The starting design is a nanobody (VHH) of 120 residues, modelled against a BolA family transcriptional regulator from Gammaproteobacteria. It sits with its CDR3 alongside one of the target's strands, while CDR1 and part of the framework meet a neighbouring helix and loop.

Target sequence: MTKDQIRDLIQAGLPNAQVDVRGDDGQHFEAVVICPDFAGKMPIAQHRMVYATLGDKMGRDIHALQLTTRAAP

Starting nanobody: QVKLQQSGGGLVQPGGSLRLSCAASESISKIIEGGWYRQAPGNQRELVATIDDGGTTTYADSVKGRFTISRDNAKNTVYLQMNNLEPGDTAVYYCNLETLGYGGKYVLYWGQGTQVTVSS

Computed backbone of the complex, before any changes:
Amino acid sequence: MTKDQIRDLIQAGLPNAQVDVRGDDGQHFEAVVICPDFAGKMPIAQHRMVYATLGDKMGRDIHALQLTTRAAP
Amino acid sequence: QVKLQQSGGGLVQPGGSLRLSCAASESISKIIEGGWYRQAPGNQRELVATIDDGGTTTYADSVKGRFTISRDNAKNTVYLQMNNLEPGDTAVYYCNLETLGYGGKYVLYWGQGTQVTVSS
């Protein structure tokens, strides 16, 4: 997968988010996801919302995903 | 860079036991959650077991009473003890670990998979 494909999947699943994805090896990626829907949630819950947008791509096309999640910029 | 190393798979007879290991290869601050998944040919990947930071575990109904997930925080390792194996347990087993590094970054890693084959 490409970083642009990952960004698009996250954005589709979290319409209110600002999403930046980096990665140049096609398997190891870093994402910053800023979403008001994260407000009041523990980091693990925020991460699970992002993982859900990626579905089965996690562990098949994405071997490592570093996440930064924030409710506001 | 942190990388997961899986081990412990192989060929076993019905009724046998195997222990799978999933170790982070670099130093991390802690494992937030570990999980085991499996996929047989032609099937979707299914959750087998999870263990969180507090040691709370979950299991798929198909493995309850036979499989035990555990963790060793000093070794940054998660284990799956598989007892009373059946041919239906034949699959590639994948681990994942959500980790927190000393730099405060959260990373979810997936292992490469290990084959478990239960056959007479």

Residues are numbered sequentially along each chain, with no antibody numbering scheme. All structures here are computed, and every effect comes from comparing predicted interfaces, with nothing measured.

The nanobody's Y106, L108 and W110 form backbone hydrogen bonds with the target's L67, L65 and H63, respectively. Near this pairing, the nanobody's E98 reaches H47 and Y51 on the target helix, and its E33 pairs with R48. Framework residues Q39 and R45 hydrogen-bond to the target's R60 and the backbone of M58, respectively. Each variant makes one substitution in the baseline, the best design so far.

The first variant is L108E, in CDR3. The leucine rests against the target's Y51 and M58 while its backbone pairs with L65. Predicted affinity falls sharply, and the model cannot place the nanobody with confidence. A likely reason is that a carboxylate is costly to bury between an aromatic ring and a methionine.

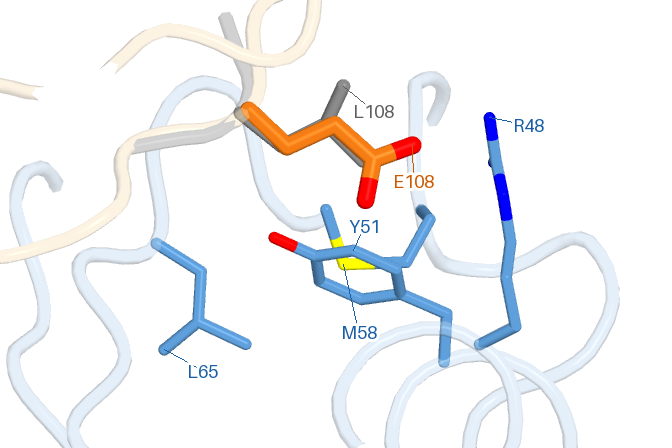
L108E near the target's R48, Y51, M58 and L65, with the old side chain in gray, the new one in orange and target residues in blue. Here and below, any dashes link polar atoms that lie close in one sampled model; the text follows the consensus of the predictions, so the two can differ.

E98M replaces the CDR3 glutamate that hydrogen-bonds to the target's H47 and Y51 and also lies against Y51. This variant is predicted to bind much more weakly, and no reliable pose emerges. Methionine has similar reach but is a poor hydrogen-bond acceptor, which suggests that the polar tip of glutamate matters.

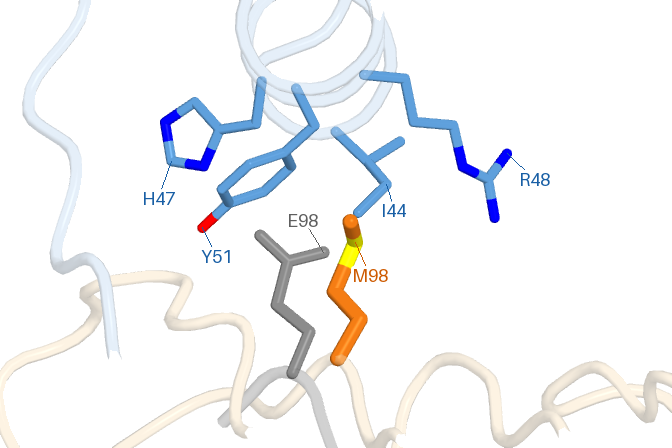
E98M with the target's I44, H47, R48 and Y51.

Y109F removes the hydroxyl from a CDR3 tyrosine that touches the target's A64. Predicted affinity falls. The phenylalanine still touches A64, so the contacts do not explain the loss.

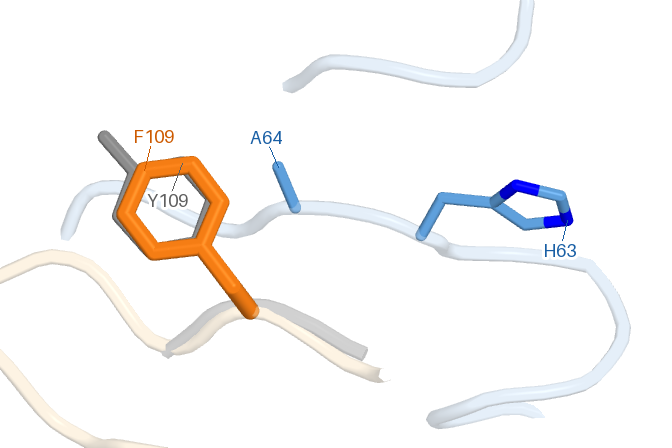
Y109F beside the target's H63 and A64.

E98I puts a branched hydrocarbon in place of the glutamate bonded to the target's H47 and Y51. The result is a steep fall in predicted affinity, with no dependable docking. Like methionine, isoleucine cannot reproduce the glutamate's hydrogen bonds, and hydrophobic bulk appears to be no replacement for them.

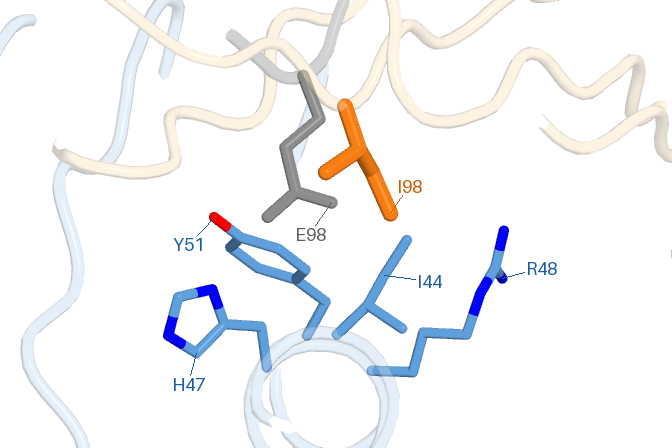
E98I among the target's I44, H47, R48 and Y51.

L108P alters the leucine that contacts the target's Y51 and M58 and pairs with L65. The nanobody is predicted to bind far more weakly, and its position becomes uncertain. Proline lacks an amide hydrogen and restricts the backbone, so it probably disturbs the strand pairing as well as giving up leucine's packing.

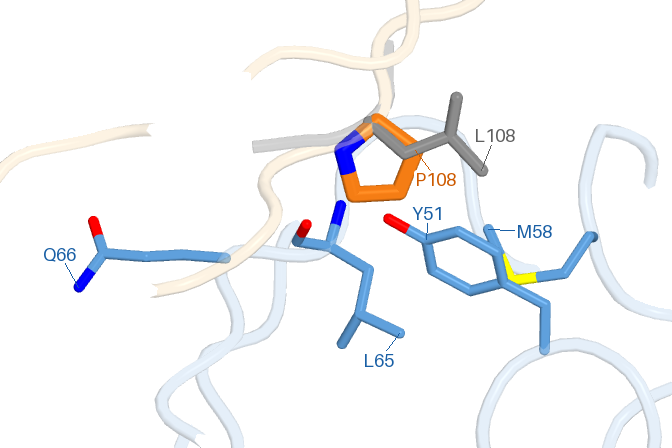
L108P laid onto the earlier design's pose, with the target's Y51, M58, L65 and Q66.

In Y106H, the residue replaced is a CDR3 tyrosine that lies against the target's H47 and shares a backbone hydrogen bond with L67. Predicted affinity falls a long way, and the model settles on no trustworthy arrangement. Histidine could in principle keep the backbone bond, so its smaller, more polar ring may simply be a poorer partner for H47.

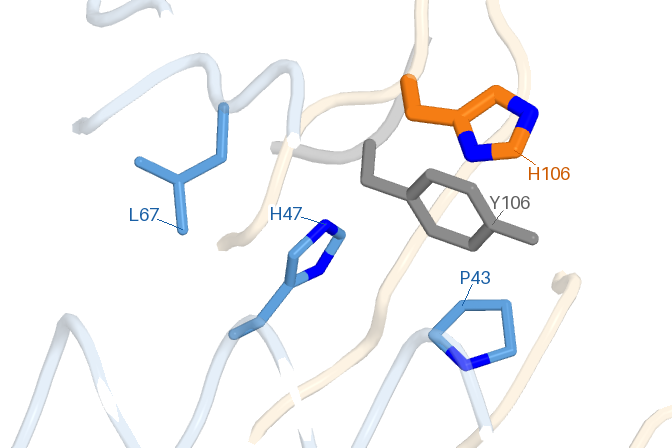
Y106H with the target's P43, H47 and L67.

K105Q exchanges a CDR3 lysine that touches the target's Q66 for a neutral amide. This variant is predicted to bind more tightly and becomes the baseline. The glutamine keeps the contact with Q66 and gains no other. Removing a positive charge that had no acidic partner on the target may help, though the contacts alone do not show why.

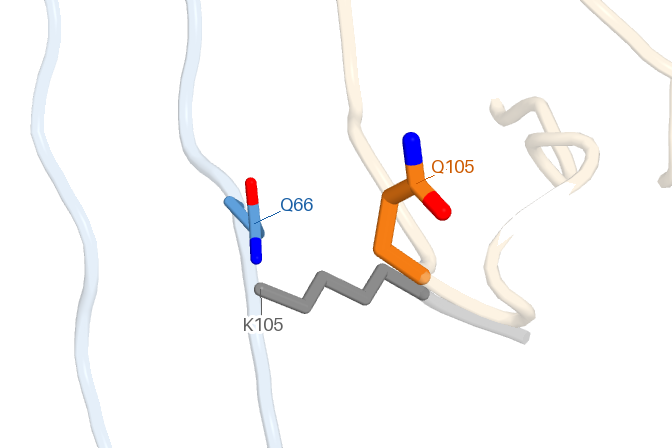
K105Q next to the target's Q66.

With Q105 in place, Y109E turns the tyrosine against the target's A64 into an acid. Predicted affinity falls. The glutamate still touches A64 and adds a hydrogen bond to the target's H63, while the nanobody's Q1 now meets and hydrogen-bonds to the target's H28. The cost of drawing a charge out of water beside an alanine may outweigh these additions.

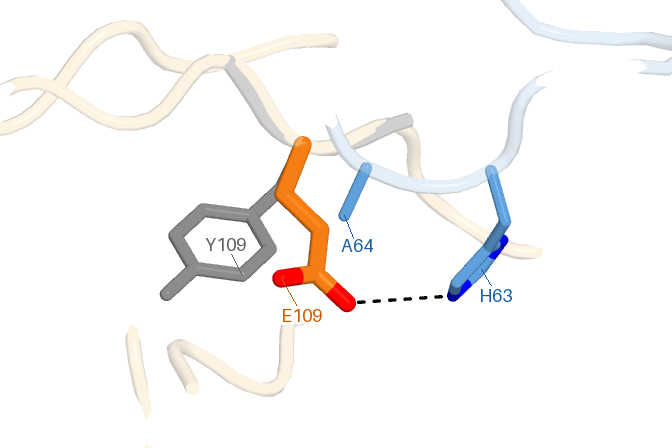
Y109E with the target's H63 and A64.

L108F offers an aromatic ring where leucine fits against the target's Y51 and M58 and pairs with L65. Much weaker binding is predicted, without a well-defined pose. Phenylalanine is also hydrophobic, so the difficulty probably lies in its size and flat shape.

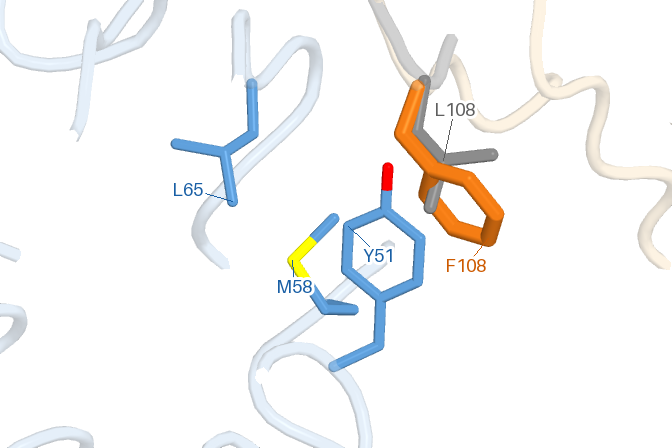
L108F near the target's Y51, M58 and L65.

V107H replaces the CDR3 valine that sits against the target's Q66, between residues whose backbones pair with the target. Predicted affinity falls steeply, and the complex cannot be modelled with confidence. Valine is compact and favors an extended backbone, and a larger polar ring may both crowd the site and support that conformation less well.

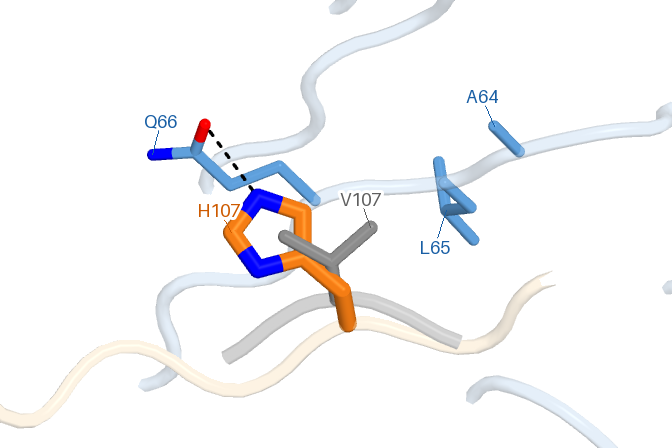
V107H alongside the target's A64, L65 and Q66.

Y109V shrinks the tyrosine touching the target's A64 to a small, branched side chain. Predicted affinity rises, and V109 joins Q105 in the baseline. Valine keeps the A64 contact, and the nanobody's Q1 again lies against the target's H28 and hydrogen-bonds to it. Because Y109E gains the same Q1 contacts yet fares worse, they cannot be the whole explanation. A compact, nonpolar residue with a preference for strands plausibly suits this spot better than either a ring or an acid.

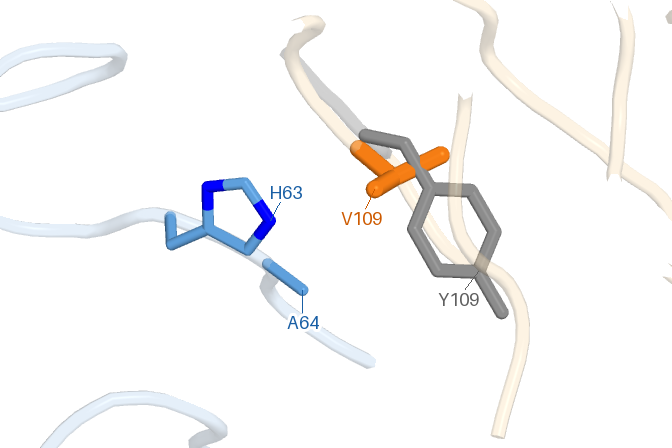
Y109V next to the target's H63 and A64.

V107L lengthens the valine that contacts the target's Q66 by one carbon. The variant is predicted to bind far more weakly. Leucine touches the target's A64 and L65 as well as Q66, so wider contact need not mean a better fit. Like histidine, it is larger than valine and lacks a branch at the beta carbon, and either feature could unsettle the paired strands.

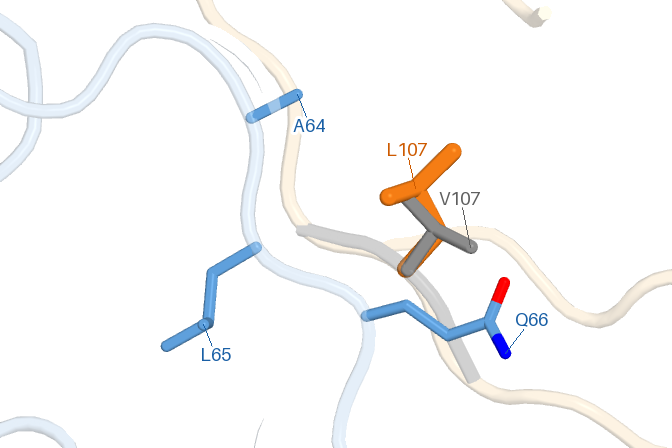
V107L against the target's A64, L65 and Q66.

Y106H is now made in the K105Q/Y109V baseline, replacing the tyrosine that meets the target's H47 and pairs with L67. Once more predicted affinity falls heavily and the pose is unresolved. The nearby substitutions do not appear to relieve the need for tyrosine's larger ring.

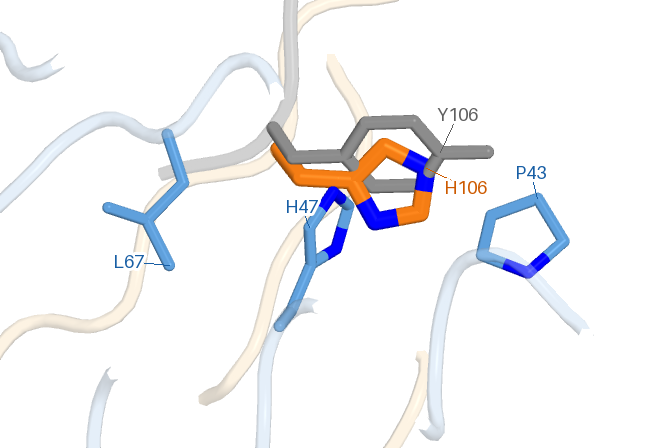
Y106H in the K105Q/Y109V baseline, with the target's P43, H47 and L67.

L108I substitutes an isomer for the leucine nestled against the target's Y51 and M58 and paired with L65. A large fall in predicted affinity follows, and the model finds no convincing placement. Volume and hydrophobicity are nearly unchanged, which points to the exact shape of leucine as the feature this site selects.

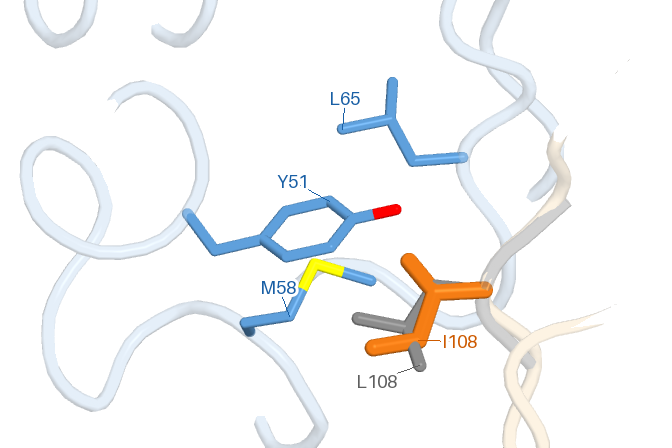
L108I with the target's Y51, M58 and L65.

L108F is also tested in the K105Q/Y109V baseline, at the same leucine facing the target's Y51, M58 and L65. It is predicted to bind much more weakly. This time a pose is obtained, in which phenylalanine touches Y51 and M58 and keeps the backbone bond to L65. However, the nanobody's R45 loses its hydrogen bond to the backbone of M58, suggesting that the ring is accommodated at the expense of the surrounding fit.

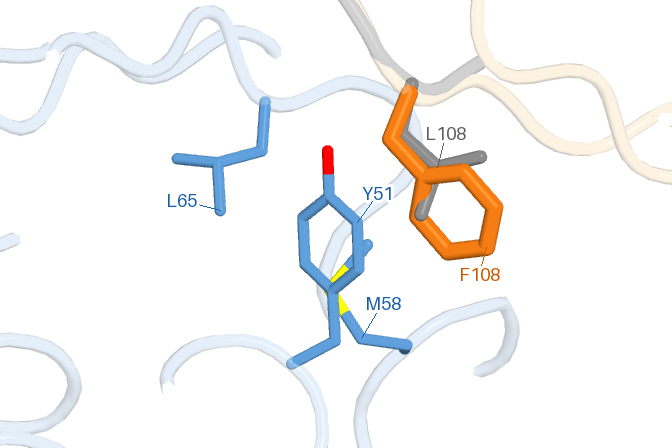
L108F in the K105Q/Y109V baseline, with the target's Y51, M58 and L65.

E33F, in CDR1, replaces the glutamate that forms a salt bridge with the target's R48. Predicted affinity rises, and F33 is carried into the baseline. The salt bridge is gone, and the ring instead lies against the target's I44 and Y51. Covering this hydrophobic part of the helix is probably worth more than an ion pair that must compete with water.

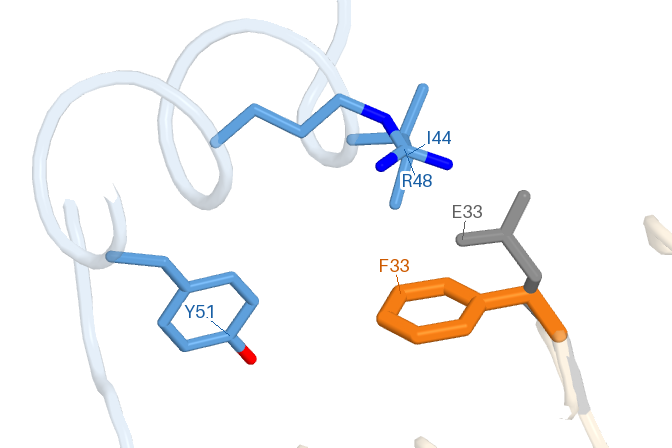
E33F with the target's I44, R48 and Y51.

V107H is made in the E33F/K105Q/Y109V baseline, again replacing the valine against the target's Q66. Predicted affinity falls sharply, leaving no credible pose. The new packing in CDR1 does not seem to compensate for a poor fit within the paired strand.

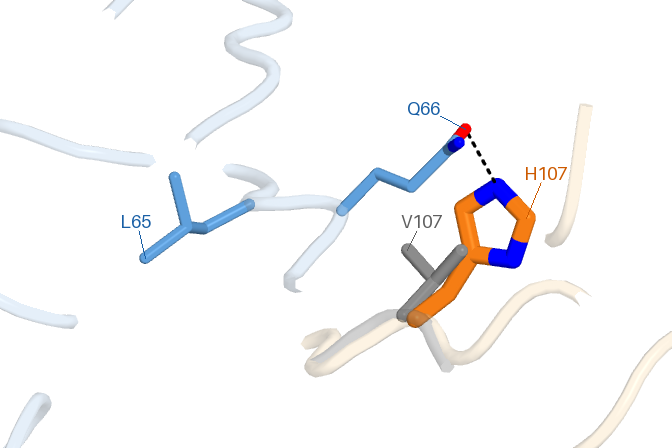
V107H in the E33F/K105Q/Y109V baseline, with the target's L65 and Q66.

The best design overall is E33F/K105Q/Y109V. It is predicted to bind far more tightly than the starting nanobody, and its interface is modelled with confidence. The backbone pairing and the E98 hydrogen bonds persist, while the nanobody's Q39 no longer bonds to the target's R60.

Final nanobody: QVKLQQSGGGLVQPGGSLRLSCAASESISKIIFGGWYRQAPGNQRELVATIDDGGTTTYADSVKGRFTISRDNAKNTVYLQMNNLEPGDTAVYYCNLETLGYGGQYVLVWGQGTQVTVSS

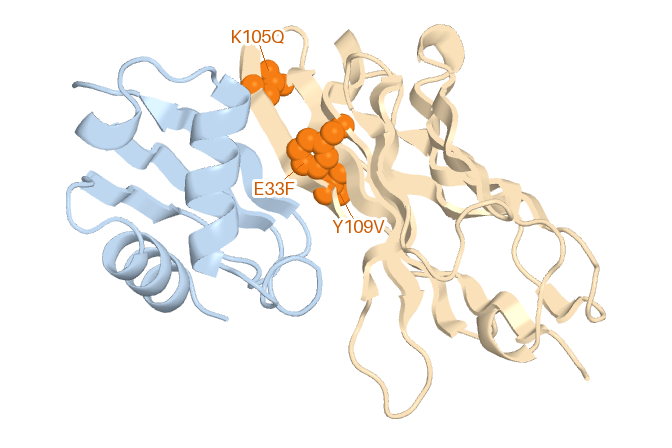
The whole final complex, with the target in pale blue, the nanobody in pale orange and the side chains at 33, 105 and 109 as orange spheres.

For this target, the predictions favor a binder that pairs its backbone with H63, L65 and L67 and packs closely against the adjacent helix. On the nanobody, the core is leucine at 108 against the target's Y51 and M58, valine at 107 against Q66, tyrosine at 106 against H47, and glutamate at 98 hydrogen-bonding to H47 and Y51. The nanobody's W110 also contributes backbone pairing and packing, although it is never varied. Around this core, the predictions favor phenylalanine at 33 to cover the target's I44 and Y51, neutral glutamine at 105, and a small nonpolar valine at 109.

They disfavor hydrophobic replacements at 98, histidine at 106, larger side chains at 107, and a ring or an acid at 109. At 108, they disfavor a charge, a proline and even hydrophobic residues of a different shape. An added hydrogen bond or a wider contact does not by itself raise predicted affinity here, where the shape and chemistry of each side chain appear to matter more.